The target is a bacterial macro domain-containing protein: MLKEVTGDILLSTASAIAHGVAPHDNFKQGLALALREQWPGMYKDFRHYCQTYNPKPGGAWSWKGPNSPVIINLFTQEPPTTDQDRPGKASLPNVNHALQALKKELQEHGVKSLALPRLATGVGGLEWEKVYPLLQQALKDLNIPVYIYALYKKGMAAQEA

The starting design is an 89-residue minibinder: HIRLRYVPPDPEFDGDGLVFQLEDAAPPDSLLAQAFAAEREARRRARAVLGPDRELYIQAQLVDDALLVGVDGDFTDAEKERVRAALEQ

The binder's first helix and neighbouring strands meet a site made mostly of target loops. On one side, the binder's L32, L62 and L67 sit against the target's A150 to K153 stretch, with L62 making a backbone hydrogen bond to Y152. Elsewhere, salt bridges reach the target's R86, K89, R118, E127 and E129.

All structures and binding outcomes here are a model's predictions, not measurements. Each mutant is built on and compared with the current lead, initially the starting design.

## Mutant 1: L67G

What happens when L67G removes a side chain from the binder's fourth strand?

Result: The mutant is a poorer predicted binder. L67 rests against the target's L151, and with glycine there the model cannot place the binder confidently. Losing that hydrophobic contact is a likely cause, though glycine may also loosen the strand.

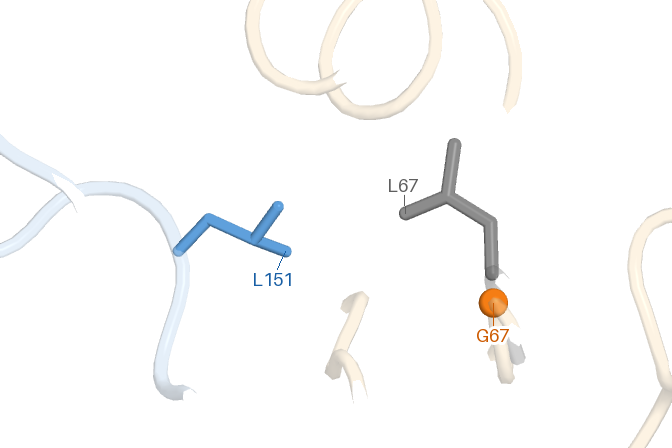
L67G beside the target's L151, with the old side chain gray, the new one orange and target residues blue. Here and below, any dashes link polar atoms that lie close in one sampled model; some don't hold up in repeat predictions, and the text doesn't count them.

## Mutant 2: L32A/L62Y

How does L32A/L62Y fare, shrinking a leucine in the first helix and enlarging one in the third strand?

Result: The modelled interaction gets weaker. The binder's L32 normally touches the target's E4 and A150, while L62 lies against L151 and K153. The mutant has no reliable pose. Alanine may leave a gap or tyrosine may crowd its neighbours, but the two effects cannot be separated.

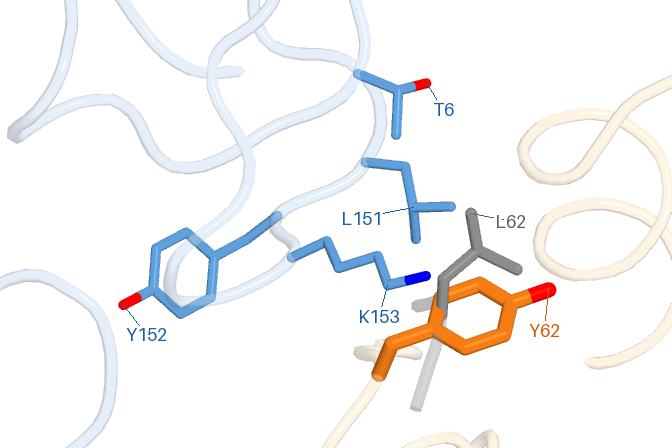
L62Y with the target's T6, L151, Y152 and K153.

## Mutant 3: Q59N

Does Q59N, which shortens an amide in the third strand, make a difference?

Result: It ranks lower, and its placement becomes uncertain. The binder's Q59 only grazes the target's R118, so the contacts offer little explanation.

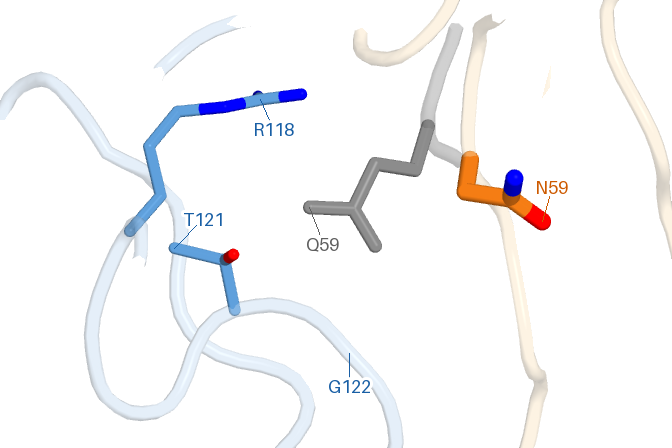
Q59N near the target's R118, T121 and G122.

## Mutant 4: Q61E

What does Q61E do by adding a negative charge to the same strand?

Result: Predicted affinity is about unchanged, and the starting design stays the lead. Glutamate lies against the target's Y152 just as glutamine does. The two have nearly the same shape, and the charge appears to be tolerated.

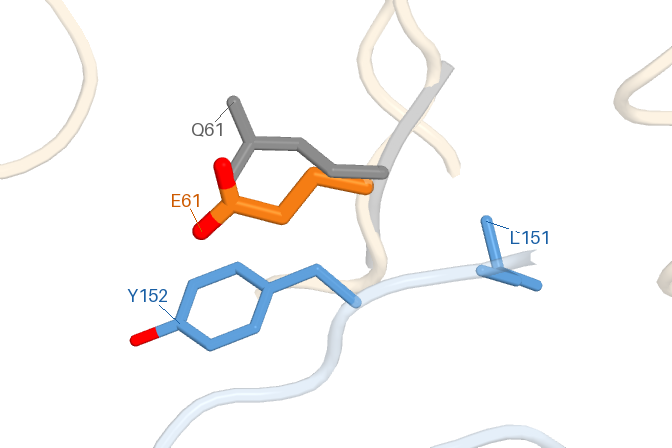
Q61E beside the target's L151 and Y152.

## Mutant 5: E39D

How does the first helix respond to the shorter acid of E39D?

Result: The mutation is predicted to diminish binding. The binder's E39 forms a salt bridge with the target's R118, whereas the aspartate version finds no dependable pose. The charge is the same, so the bridge probably needs glutamate's extra reach.

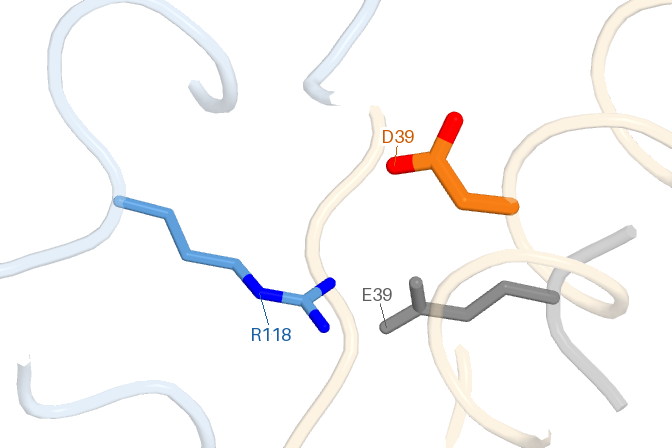
E39D and the target's R118.

## Mutant 6: Y57K

What follows when Y57K trades a ring in the third strand for a positive charge?

Result: Predicted affinity falls. The binder's Y57 lightly brushes the target's R86, G122 and V123, and the lysine mutant cannot be positioned with confidence. A positive charge may be unwelcome so near that arginine.

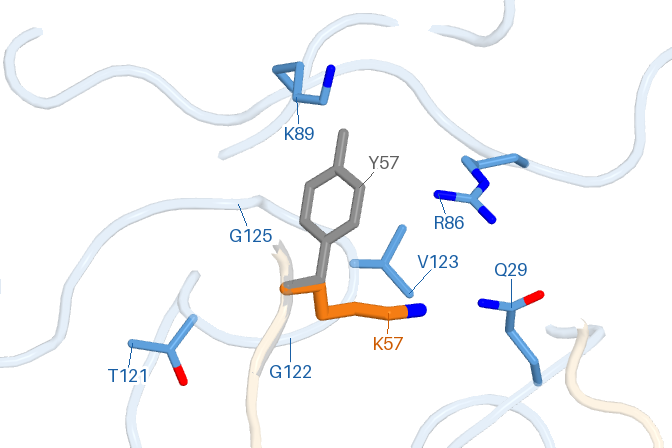
Y57K laid onto the earlier design's pose, near the target's R86, G122 and V123.

## Mutant 7: E55Y

What is the effect of E55Y, which replaces an acid with a ring in a binder loop?

Result: The modelled interaction gets much stronger, and E55Y becomes the current lead. Glutamate forms a salt bridge with the target's K89, while tyrosine settles against the target's R86 and V123 instead. A broad ring plausibly suits both arginine's flat end and valine's hydrophobic surface.

Contacts also appear farther away: the binder's D14 meets the target's Y152, and the binder's D64 makes a backbone hydrogen bond to the target's K153. The whole binder may be sitting a little differently.

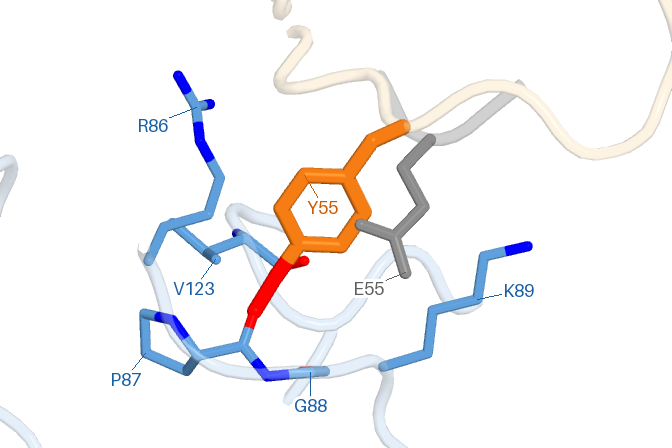
E55Y with the old binder laid onto the new pose, among the target's R86, K89 and V123.

## Mutant 8: Y55D

How does a short acid compare at that position, in Y55D?

Result: This mutant ranks lower. Aspartate leaves the target's R86 and V123 and restores the salt bridge to K89, while the binder's D14 and D64 lose their new contacts. That bridge seems a poor exchange for what the ring provides.

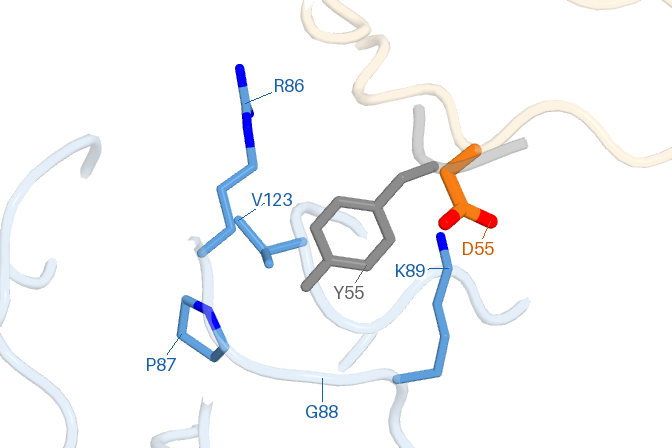
Y55D with the target's R86, K89 and V123.

## Mutant 9: E12D/L62Q

What comes of E12D/L62Q, which shortens a loop acid and makes a strand residue polar?

Result: Predicted affinity falls sharply, and no trustworthy pose emerges. In the lead, the binder's E12 hardly reaches the target's K154, whereas L62 lies against K153 and pairs its backbone with Y152. L62Q is therefore the likelier culprit, although it is not tested alone.

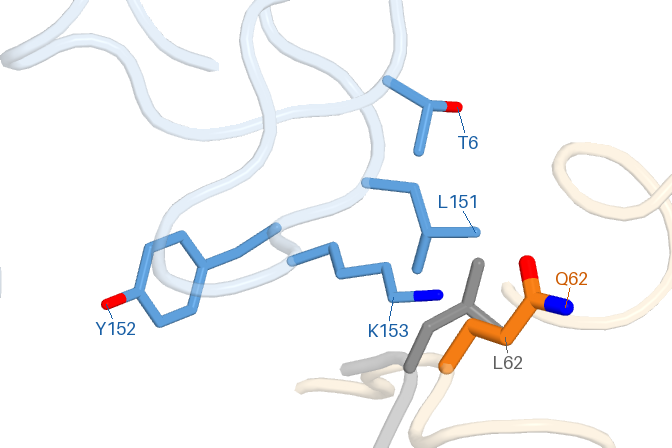
L62Q laid onto the earlier design's pose, beside the target's T6, L151, Y152 and K153.

## Mutant 10: D64E

Does it matter if D64E lengthens a loop acid by one carbon?

Result: The mutant is a far poorer predicted binder. D64's backbone hydrogen bond to the target's K153 disappears, and glutamate finds no lasting partner. The binder's D65 picks up a salt bridge to K153, but its D14, L32 and F36 lose contacts with the target's Y152, L151 and A150, respectively. Aspartate often stabilizes tight turns, so it may be holding this loop in shape.

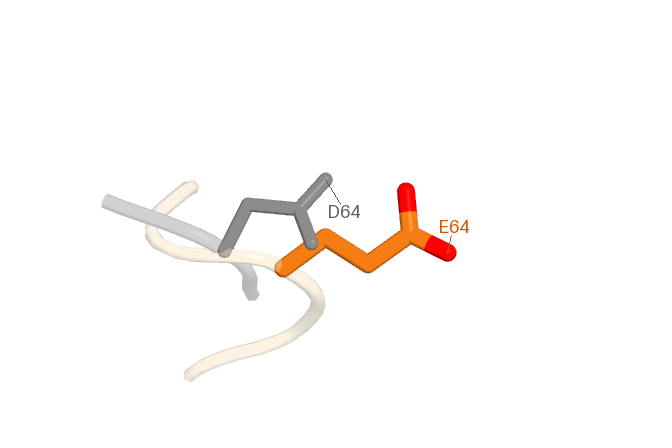
D64E, with no target residue close enough to be drawn.

## Mutant 11: Y55N

What does the binder's loop make of a small, neutral amide, in Y55N?

Result: The modelled interaction weakens. Asparagine touches the target's K89 instead of R86 and V123, and the binder's D14 and D64 contacts vanish again. This resembles Y55D, suggesting that tyrosine does more than remove a negative charge.

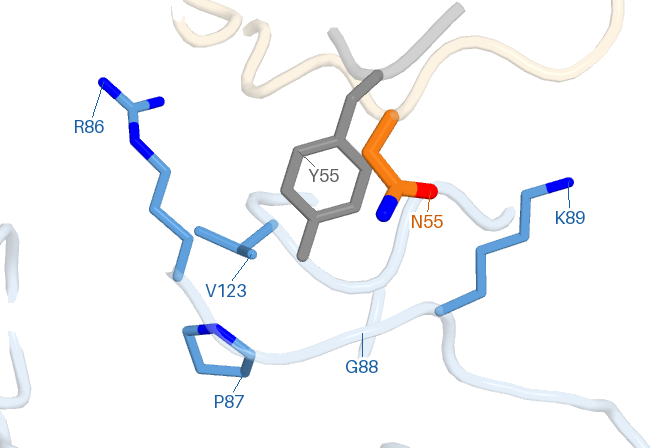
Y55N near the target's R86, K89 and V123.

## Mutant 12: Q61L

How does Q61L, a hydrophobic substitution in the third strand, compare?

Result: It ranks far lower. Leucine still lies against the target's Y152, but the binder's D14 loses that residue and D64 loses its bond to the target's K153, which pairs with the binder's D65 instead. Since glutamate is tolerated in the starting design, position 61 may prefer a slender side chain with a polar tip.

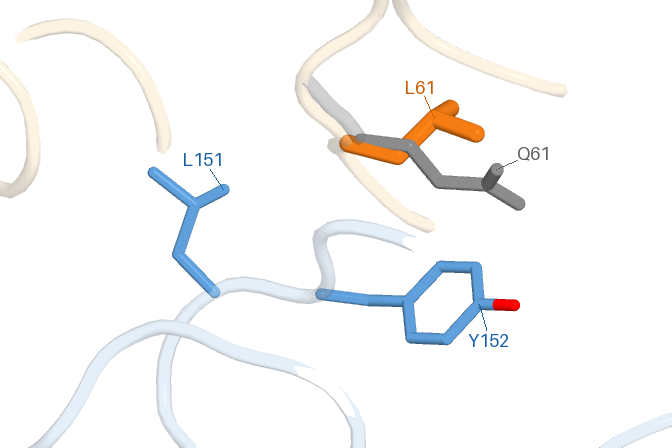
Q61L beside the target's L151 and Y152.

## Mutant 13: L32I

What changes when L32I moves a side-chain branch in the first helix?

Result: Predicted affinity rises, making E55Y/L32I the current lead. Leucine touches the target's A150 and L151. Isoleucine keeps A150 and trades L151 for E4 and V5 on a target strand, perhaps because its shape fits there better. The gain comes despite the binder's Y55 and L67 easing away from the target's V123 and L151.

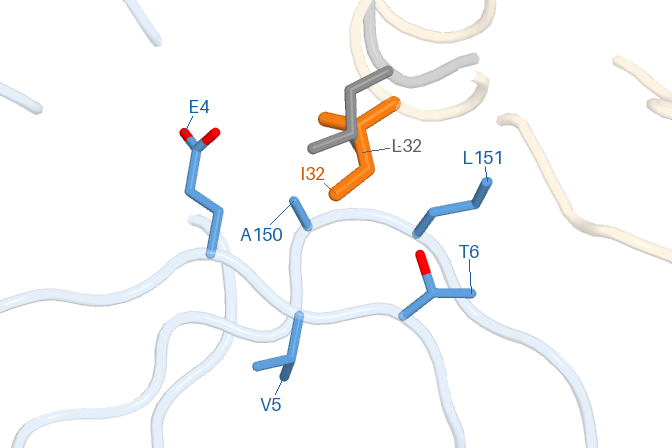
L32I among the target's E4, V5, A150 and L151.

## Mutant 14: Y55V/Y57I

What if Y55V/Y57I replaces two binder tyrosines with branched hydrophobic residues?

Result: The ranking hardly moves, so the lead is kept. In this lead, Y55 only skims the target's R86 and V123, and valine goes to K89 instead. Isoleucine at 57 keeps tyrosine's contact with the target's G122. Neither ring is indispensable in this combination, though one mutation could be offsetting the other.

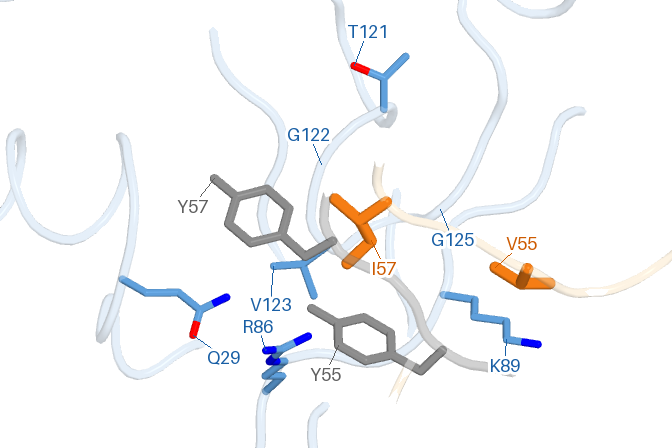
Y55V/Y57I with the target's R86, K89, G122 and V123.

## Mutant 15: A33E/F36I

How does A33E/F36I fare, adding an acid to the first helix and removing a ring?

Result: The pair is predicted to boost binding and joins E55Y and L32I in the current lead. Binder position 33 has no steady partner before or after. F36 touches the target's R118, W128 and A150, while isoleucine keeps only R118, and the binder's I32 lets go of the target's V5.

The gains lie elsewhere. The binder's D14 hydrogen-bonds to the target's Y152 and touches K154, and the binder's R43 bonds to the backbone of the target's T121. A smaller residue at 36 may let the helix settle differently, but neither mutation can be credited alone.

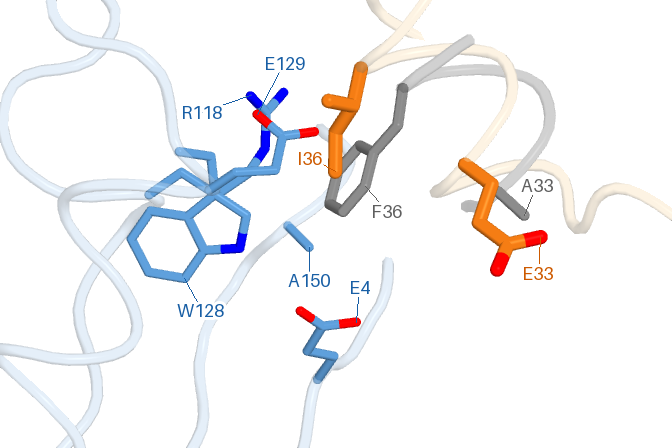
A33E/F36I with the target's R118, W128 and A150.

## Mutant 16: L67P

What does L67P do by putting proline in the fourth strand?

Result: The modelled interaction gets much weaker, and the pose becomes uncertain. The binder's L67 rests on the target's L151 in this lead. Like glycine, proline gives up leucine's reach and suits a strand poorly, so both packing and fold may suffer.

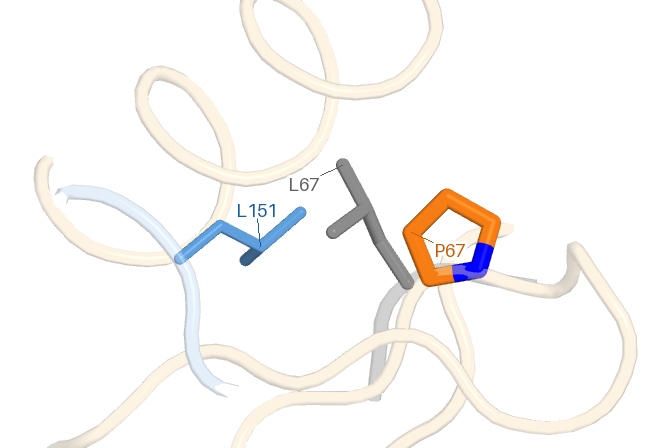
L67P next to the target's L151.

## Mutant 17: E12L/V69I

What is the outcome of E12L/V69I, which adds hydrophobic character to a loop and the fourth strand?

Result: The mutant is a poorer predicted binder. Neither position steadily touches the target, before or after, yet the binder's D14 loses its hold on the target's Y152 and K154. The effect is presumably indirect, and either mutation could be responsible.

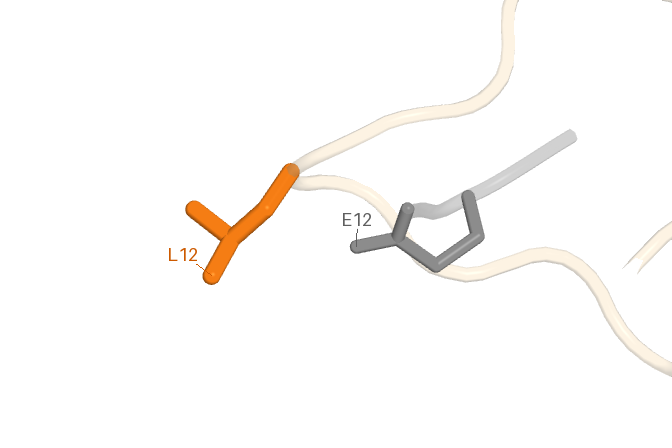
E12L with the old binder laid onto the new pose and no target residue close enough to be drawn.

## Mutant 18: Y55L

How does leucine compare with the loop tyrosine, in Y55L?

Result: Predicted affinity falls. In this lead, Y55 lies against the target's R86 and V123 and hydrogen-bonds to Q29. Leucine has no ring or hydroxyl and touches K89 instead. The binder's R43 and D72 gain bonds to the target's G122 backbone and R86, respectively, but its D14 loses the target's Y152 and K154. Hydrophobicity alone does not seem to reproduce tyrosine's role.

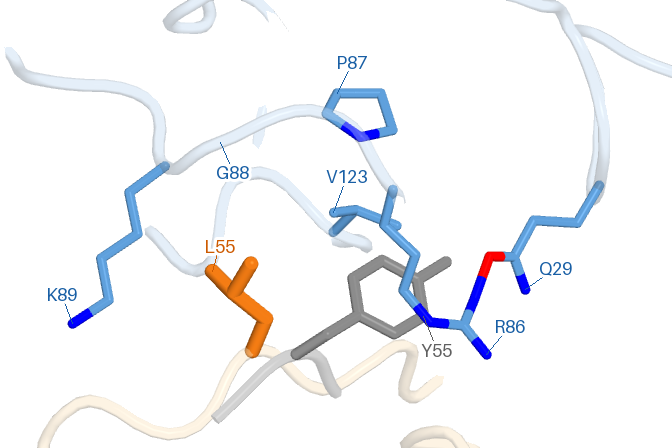
Y55L with the target's Q29, R86, K89 and V123.

## What this target wants

The best design is L32I/A33E/F36I/E55Y, a far better predicted binder than the start, with a confidently modelled interface: HIRLRYVPPDPEFDGDGLVFQLEDAAPPDSLIEQAIAAEREARRRARAVLGPDRYLYIQAQLVDDALLVGVDGDFTDAEKERVRAALEQ

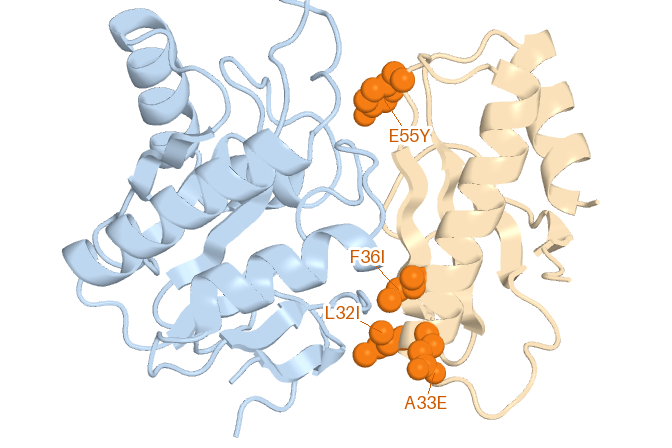
The final complex, with the target pale blue, the binder pale orange and side chains that differ from the start as orange spheres.

Along the target's A150 to K154 stretch, the predictions favor hydrophobic packing supported by hydrogen bonds. On the binder, that means isoleucine at 32, leucine at 67 and probably 62, glutamine or glutamate at 61, and aspartate at 64. The binder's D14 is never mutated, but its contact with the target's Y152 disappears in several lower-ranking mutants.

At the target's Q29, R86 and V123, the predictions favor tyrosine at binder position 55. Every other residue tried there contacts the target's K89 instead, and only valine, paired with Y57I, keeps pace. Position 57 appears to want an uncharged side chain that packs against the target's G122.

At the target's R118, they favor the long acid of the binder's E39, with I36 alongside, a gain seen only together with A33E. Binder position 59 does better as glutamine than as asparagine.

The predictions argue against glycine or proline at binder position 67, lysine at 57 and leucine at 61. They also caution against assuming that similar residues are interchangeable: E39D, Q59N and D64E each differ by a single carbon, and each lowers predicted affinity.